# A helical minibinder against a glutaredoxin domain

The target was a glutaredoxin domain-containing protein from sulfur-oxidizing symbionts: MNGQEEKTAKVVIYTTQQCKHCRQAKAWLKQHGVPFLDFDVGKPNKIQKKFFSIGGRSVPMFVVGEQQLTGFNPNKLKDFLSRSGLIPSPR

The starting design was a 94-residue minibinder: GEEEAEAGMSIAERLAYLRDLRRLLRRIMAIRDRERVSTDRAIARLDRRDLRRLRRRSRIRPRRILRRRAGSPARAKFEILGLDVRISALEANQ

The two are predicted to dock like this:
């Protein structure tokens, strides 16, 4: 079952409104065909509490399983997704 | 409400508003901790000039905003953390 869940795994991205780097990150994910869930953490709610509980302090933050990446840098994001099995490893 | 007031603000206005709100929430928490008083009593001890500035920026009654966001210590803590995230994101837009 873990292999099937890996095939359907999605990137979770934590964002806020009026966040330029968040918009750039989502555009990058869309451009590269990477499915994702966008969770807004700008208001106090269950999602924001979860974000803080896993160490979230700034946006954007990407989560795949137990792995986290903070900040948008295209090269770091590509490496993160490759190591997480969501895109092919670069040569 | 607060969402509508913020939607009408420029980035600079929103930063000033969020920074002001964070400062006042931190002040309320400090007063509560130091003097062991309720949120309402802590709000009553804020400088009236600070309350007038918050009202000018938000166009909402400042005691209503502050009471809502600082209703408990746990709520106030998460509100301040959320403001930190929002302020940082807006600063990075620069």
């Amino acid at each position: 079952m873990n292999g099937q869940e890996e095939k359907t795994a999605k990137v979770v991205i934590y964002t806020t409104q009026q966040c330029k780097h968040c918009r750039q990150a989502k555009a990058w994910l869309k451009q590269h065909g990477v499915p994702f869930l966008d969770f807004d953490v700008g208001k106090p709610n269950k999602i924001q509490k979860k974000f803080f509980s896993i160490g979230g302090r700034s946006v954007p933050m990407f989560v795949v399983g137990e792995q986290q990446l903070t900040g948008f840098n295209p090269n770091k994001l590509k490496d993160f997704l490759s190591r997480s099995g969501l895109i092919p490893s670069p040569r | 409400g607060e969402e509508e007031a913020e939607a009408g603000m420029s980035i600079a206005e929103r930063l000033a508003y969020l920074r002001d709100l964070r400062r006042l929430l931190r002040r309320i928490m400090a007063i509560r901790d130091r003097e062991r008083v309720s949120t309402d009593r802590a709000i009553a001890r804020l400088d009236r000039r600070d309350l007038r500035r918050l009202r000018r920026r938000s166009r909402i009654r400042p005691r209503r905003i502050l009471r809502r966001r600082a209703g408990s210590p746990a709520r106030a803590k998460f509100e301040i953390l959320g403001l930190d995230v929002r302020i940082s994101a807006l600063e990075a837009n620069q």

The site on the target combined helical residues (Lys20, His21, Gln48, Phe51 and Phe52) with loops carrying Thr16, Gln18, Cys19, Val41 to Pro44, and Arg57 to Val59. The starting binder met it mainly through its sixth helix, from Phe78 to Asn93, and added a salt bridge from Glu3 in its first helix to the target's Lys43.

All structures and binding outcomes here were computed, and none was tested by experiment. Every mutation was made in the binder, on the best design so far.

## Round 1: L81E and A89Y

The L81E/A89Y variant was predicted to engage the target much less strongly than the starting design did. The binder's Leu81 had rested against the target's Phe52, and Ala89 against Cys19, but the variant could not be placed reliably. A charge beside an aromatic face and a large ring in a methyl group's space were both plausible causes. Neither mutation was kept.

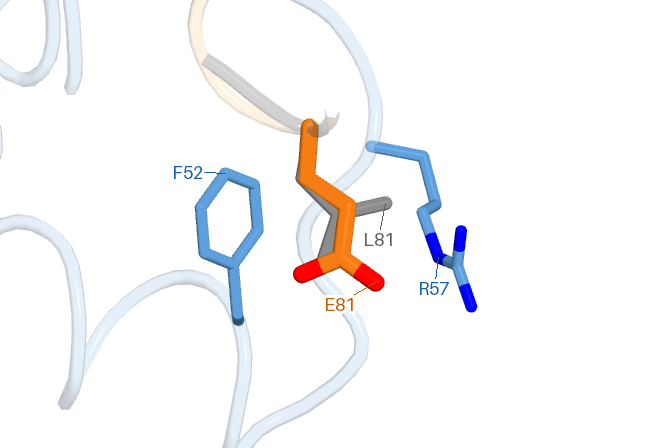
L81E near the target's Phe52 and Arg57, laid onto the earlier design's pose, with the old side chain gray, the new one orange and target residues blue. The close-ups each come from a single predicted structure, whose polar contacts are dashed; the text follows the consensus of the predictions, so the two can differ.

## Round 2: F78R and N93Y

Against the starting design, F78R with N93Y likely lost heavily on predicted binding and was dropped. The binder's Phe78 had lain against the target's Lys49 and Phe52, while Asn93 had touched Lys20 and hydrogen-bonded to the backbone of Gln18 and Lys20. No dependable binding geometry emerged, perhaps because the pair gave up both a nonpolar ring and a compact amide.

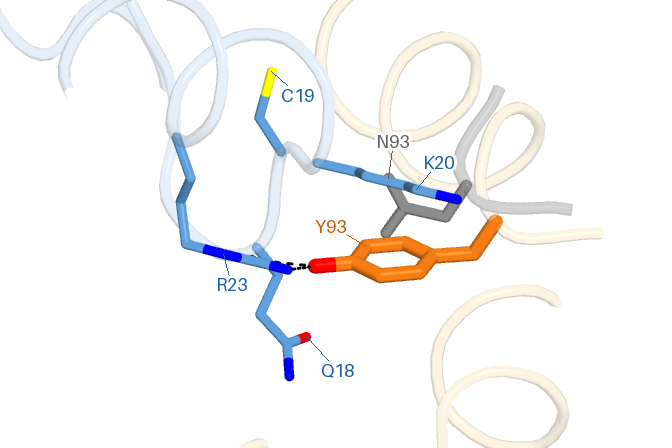
N93Y with the target's Gln18, Cys19, Lys20 and Arg23.

## Round 3: R14Q and E79N

With R14Q and E79N, predicted binding went up. In the binder's second helix, Arg14 had only grazed the target's Gln18, whereas Gln14 hydrogen-bonded to it. Glu79 had leaned on the target's Pro44, but Asn79 made no lasting contact. Amides can both donate and accept hydrogen bonds, so the glutamine pairing was an attractive explanation, although the mutations were not tested separately. Both were carried forward.

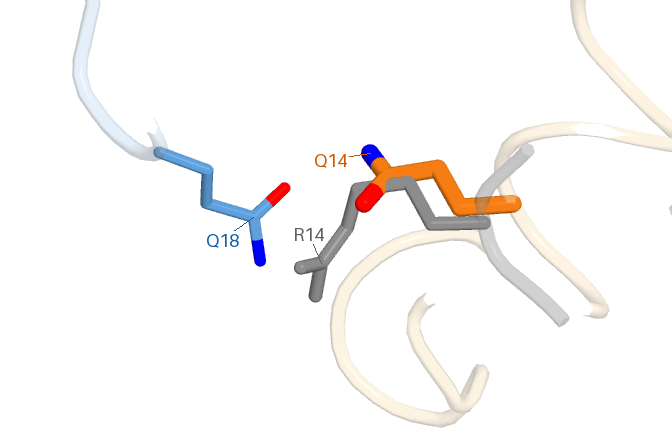
R14Q with the target's Gln18.

## Round 4: A89D and N93F

Compared with the best design so far, A89D with N93F was predicted to be much weaker and was rejected. The modeled complex became too uncertain to assign contacts. Aspartate would bring a poorly solvated charge to where the binder's Ala89 had met the target's Cys19, and a phenylalanine side chain could not reproduce Asn93's hydrogen bonds to the target backbone. Either might have been enough.

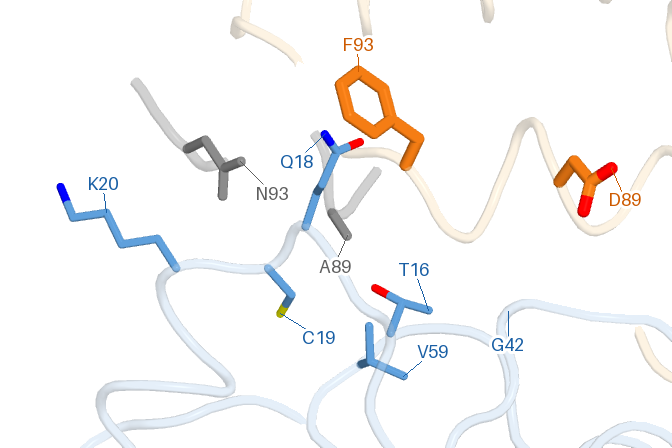
N93F and A89D, laid onto the earlier design's pose, near the target's Thr16, Gln18, Cys19, Lys20, Gly42 and Val59.

## Round 5: R86A and L90K

The R86A/L90K variant was expected to engage the target far less strongly than the best design so far. The binder's Arg86 had brushed the target's Gly42, and Leu90 had sat against Gln18. The variant found no credible pose and was discarded. Shortening one side chain and charging the other may have removed cover from these loops.

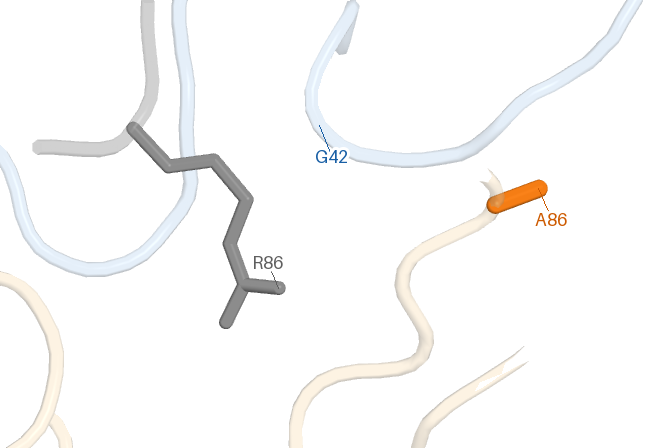
R86A near the target's Gly42, laid onto the earlier design's pose.

## Round 6: L90F and A92M

Against the best design so far, L90F with A92M likely lost by a wide margin in predicted binding. The binder's Leu90 had fitted against the target's Gln18, and Ala92 had only skimmed His21. Both replacements were larger and still nonpolar, so the absence of a reliable pose suggested crowding at one position or both. Neither was retained.

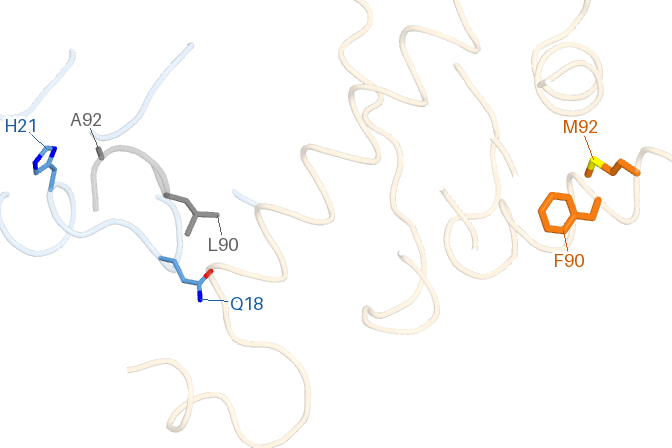
A92M and L90F near the target's Gln18 and His21, laid onto the earlier design's pose.

## Round 7: E3D and L90V

With E3D and L90V, predicted binding fell sharply, and the pair was set aside. The binder's Glu3 had lain along the target's Lys43 and formed a salt bridge with it, while Leu90 had met Gln18. Each mutation preserved chemical character but removed a carbon. Lost reach might explain why the variant could not be docked convincingly.

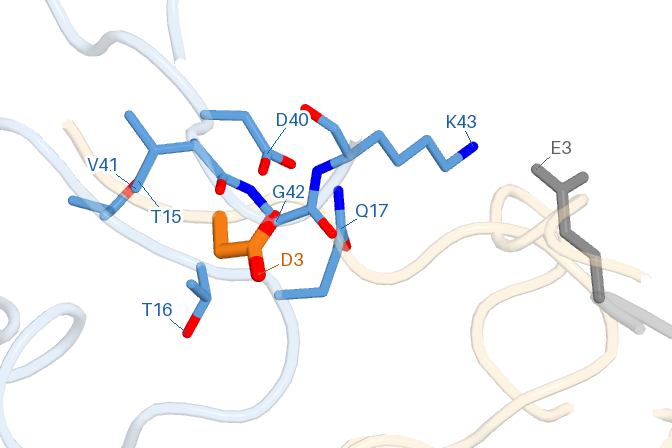
E3D, laid onto the earlier design's pose, near the target's Thr15 to Gln17 and Asp40 to Lys43.

## Round 8: N93Q

N93Q was predicted to be much weaker than the best design so far and was not kept. The binder's Gln93 still touched the target's Lys20 and bonded to its backbone, but its other backbone partner shifted from Gln18 to Cys19. The amide was the same and only one methylene had been added, which suggested that this loop required the particular reach of asparagine.

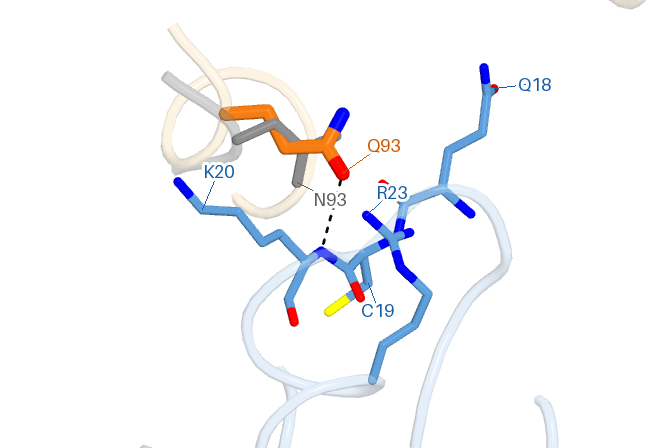
N93Q with the target's Gln18, Cys19, Lys20 and Arg23.

## Round 9: I11Q and A92S

The I11Q/A92S variant was predicted to engage the target more strongly than the best design so far. Ile11, in the binder's second helix, had simply rested against the target's Gln18, whereas Gln11 hydrogen-bonded to it. Ser92 remained as marginal a neighbor of the target's His21 as alanine had been. The contacts pointed toward the new polar partner for Gln18, though this round could not separate the mutations. Both were carried forward.

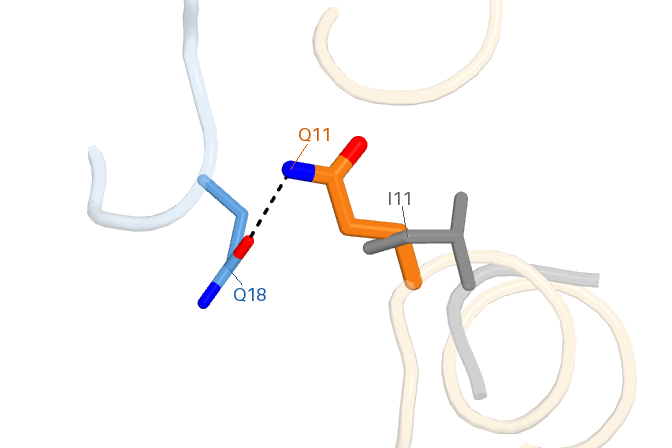
I11Q with the target's Gln18.

## Round 10: R86H and A89W

Against the best design so far, R86H with A89W likely lost badly on predicted binding and was abandoned. The binder's Arg86 had lain against the target's Gly42, and Ala89 against Cys19, but the variant had no trustworthy placement. Tryptophan probably needed more room than Cys19 left, and histidine may have been a poor substitute for arginine's long, flexible chain.

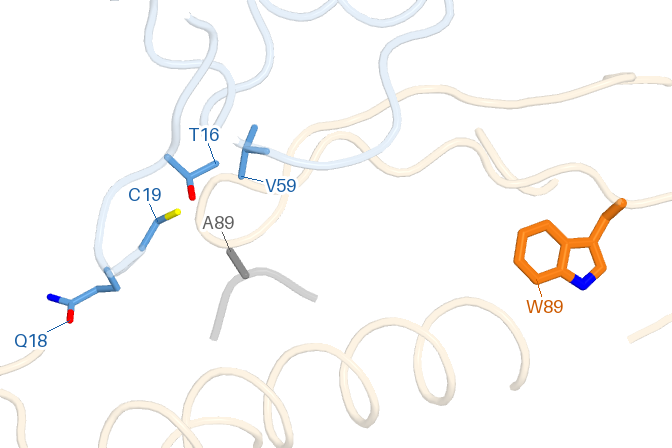
A89W, laid onto the earlier design's pose, near the target's Thr16, Gln18, Cys19 and Val59.

## Round 11: L81A and V85I

With L81A and V85I, predicted binding went down. The binder's Ala81 kept leucine's contact with the target's Phe52 but lost Arg57. Val85 had touched the target's Arg57 and Val59, whereas Ile85 left Arg57 and spread across Thr16, Val41, Phe51, Phe52 and Val59. Elsewhere, the binder's Phe78 gained the target's Lys49, and Gln11 lost its hydrogen bond to Gln18. The broader nonpolar contact apparently did not repay these losses, and neither mutation was kept.

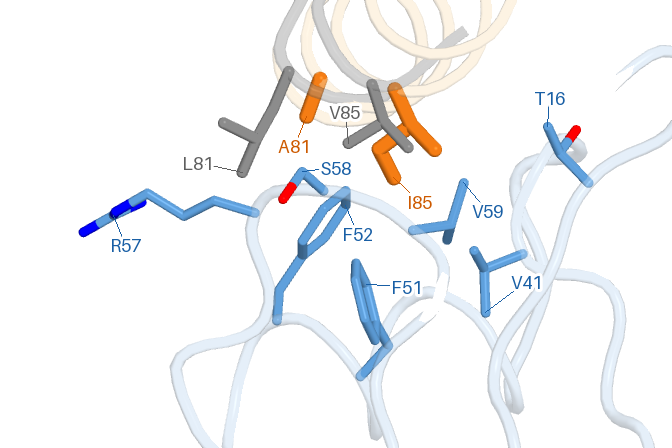
V85I and L81A with the target's Thr16, Val41, Phe51, Phe52, Arg57, Ser58 and Val59.

## Round 12: L81V

L81V was predicted to be far weaker than the best design so far and was rejected. The binder's Val81 touched the target's Phe52 but no longer Arg57, and Phe78 again picked up Lys49. Size alone was an incomplete explanation, since the smaller alanine had done less harm when paired with Ile85. That isoleucine may have compensated, or valine's branching near the backbone may have suited this turn of helix poorly.

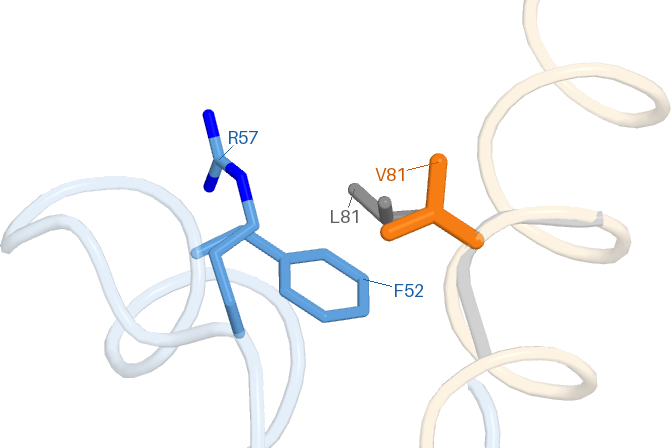
L81V with the target's Phe52 and Arg57.

## Round 13: S92A

The S92A variant was predicted to engage the target more strongly than the best design so far, and it was carried forward. Both residues only grazed the target's His21, so contacts did not explain the gain, although alanine's greater preference for helices might. Because this reversed A92S while retaining Gln11, it also indicated that I11Q had supplied the benefit in round 9.

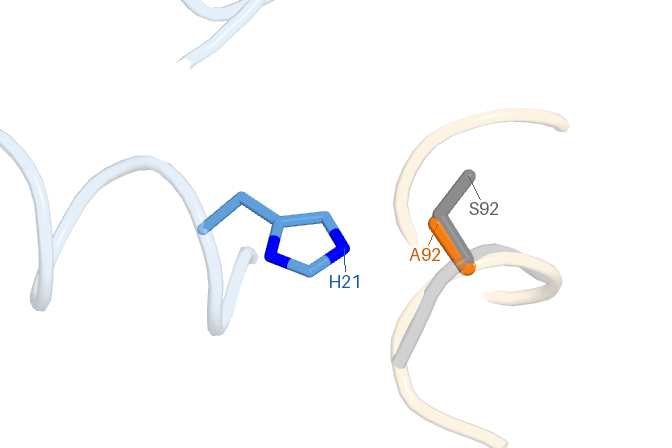
S92A with the target's His21.

## Round 14: E3H and N93D

Against the best design so far, E3H with N93D likely suffered a large loss in predicted binding and was dropped. The binder's His3 lost the salt bridge to the target's Lys43. Asp93 retained the contact and backbone bond with Lys20 but lost the bond to Gln18, perhaps because a carboxylate cannot donate hydrogen bonds. The binder's Gln11 also lost its bond to Gln18, and Val85 traded the target's Arg57 for Phe52.

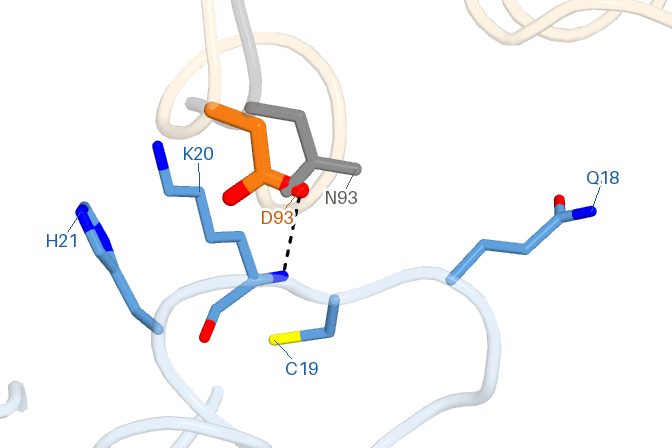
N93D with the target's Gln18, Cys19, Lys20 and His21.

## Round 15: R86A and L90F

With R86A and L90F, predicted binding dropped steeply, and neither was retained. The binder's Ala86 lost the target's Gly42, and Phe90 only skimmed Gln18. The Glu3 salt bridge and Gln11 hydrogen bond also disappeared. The binder's Val85 exchanged Arg57 for Phe52, while Leu81 reached Arg57 and Ser88 reached Ser58. Together these changes suggested that the binder had shifted away from its polar anchors.

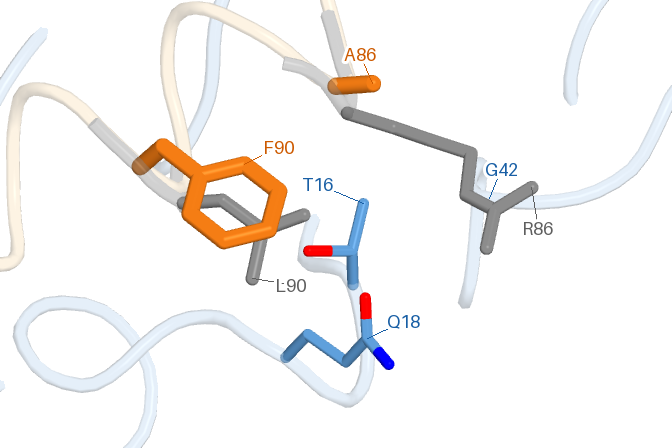
R86A and L90F with the target's Thr16, Gln18 and Gly42.

## Round 16: R86F

R86F was predicted to be much weaker than the best design so far and was discarded. This mutation alone left the binder without a well-defined pose, although Arg86 had shown only a modest contact with the target's Gly42. Glycine leaves the backbone exposed, and a long, flexible, polar side chain may have suited that surface better than alanine or the rings tried here.

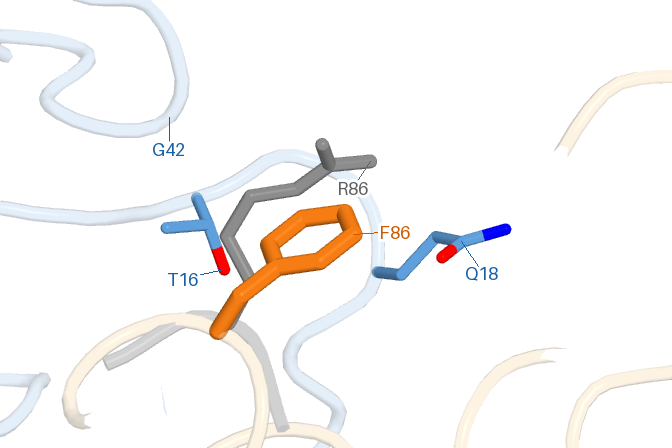
R86F with the target's Thr16, Gln18 and Gly42.

## Round 17: F78I and L90A

The F78I/L90A variant was expected to engage the target far less strongly than the best design so far. It could not be positioned with confidence and was set aside. Isoleucine removed the binder's aromatic partner for the target's Phe52, and alanine removed most of the side chain against Gln18. Both probably reduced the fit, in unknown proportions.

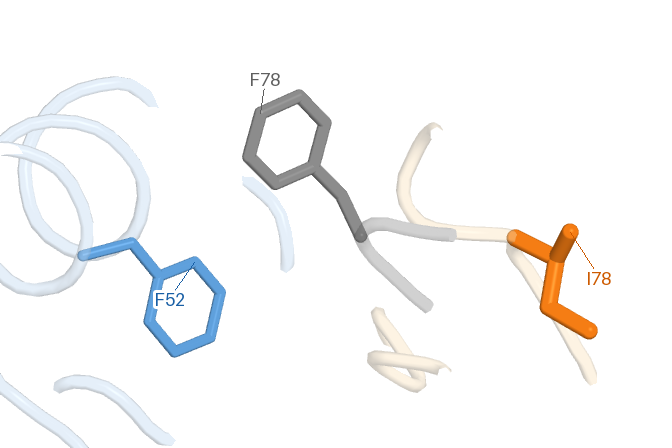
F78I near the target's Phe52, laid onto the earlier design's pose.

## Round 18: L81F and A89I

Against the best design so far, L81F with A89I likely lost heavily on predicted binding and was not adopted. The mutations added bulk where the binder's Leu81 met the target's Phe52 and Ala89 met Cys19, and no reliable complex resulted. Every replacement for Ala89 had been larger, consistent with a tight space, but each had come with another mutation.

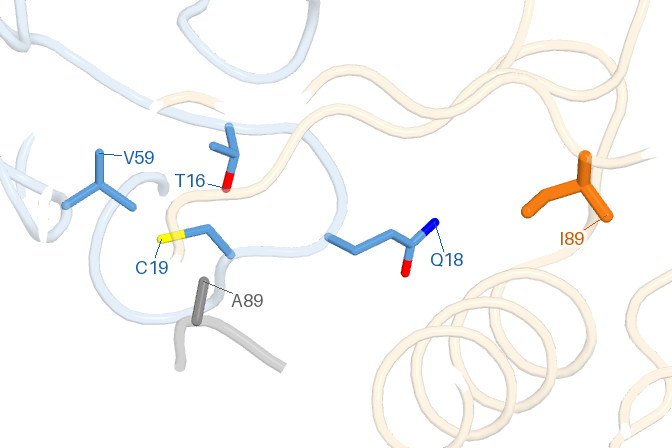
A89I, laid onto the earlier design's pose, near the target's Thr16, Gln18, Cys19 and Val59.

## The resulting design

The best design overall came from round 13: GEEEAEAGMSQAEQLAYLRDLRRLLRRIMAIRDRERVSTDRAIARLDRRDLRRLRRRSRIRPRRILRRRAGSPARAKFNILGLDVRISALEANQ

It differed from the start by I11Q, R14Q and E79N, and was predicted to bind much more strongly, with a confidently modeled interface. Its Gln11 both touched and hydrogen-bonded to the target's Gln18. The Gln14 bond seen in round 3 was not among the final contacts, which left the reason for that gain uncertain.

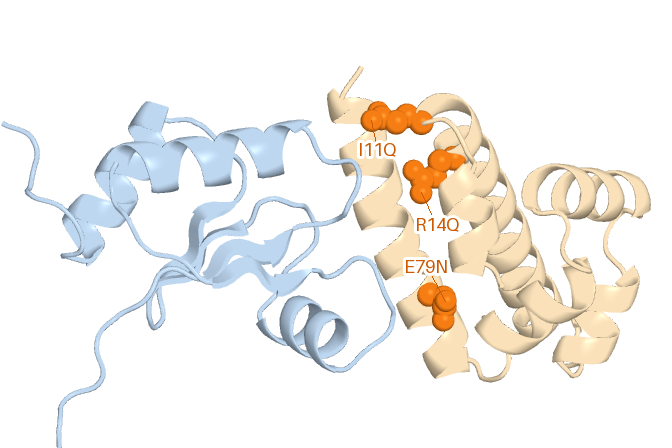
The whole final complex, with the target pale blue, the binder pale orange and side chains that differ from the start shown as orange spheres.

## What this target wants from a binder

The predictions favored a closely fitted sixth helix supported by polar contacts from elsewhere in the binder. At the nonpolar patch, they favored an aromatic Phe78 and an aliphatic Leu81 against the target's Phe52, with a compact Val85 against Phe51, Arg57 and Val59. Along the loops, they favored a long Arg86 over the target's Gly42, a small Ala89 against Cys19, and Leu90 against Gln18. Alanine was preferred to serine or, in a paired change, methionine at binder position 92.

The favored polar anchors were the binder's Asn93, a short amide bonding to the backbone of the target's Gln18 and Lys20; Gln11, an amide partner for Gln18; and Glu3, an acid long enough to reach Lys43. Gln14 and Asn79 were favored as a pair.

Single mutations argued most directly against valine at binder position 81, phenylalanine at 86 and glutamine at 93. Paired mutations also cautioned against bulk or charge at 89, resizing Leu90, and replacing Phe78 or Glu3. Overall, the predictions favored preserving side-chain shapes along the main helix and offering the target's Gln18 a hydrogen-bonding partner from the second helix.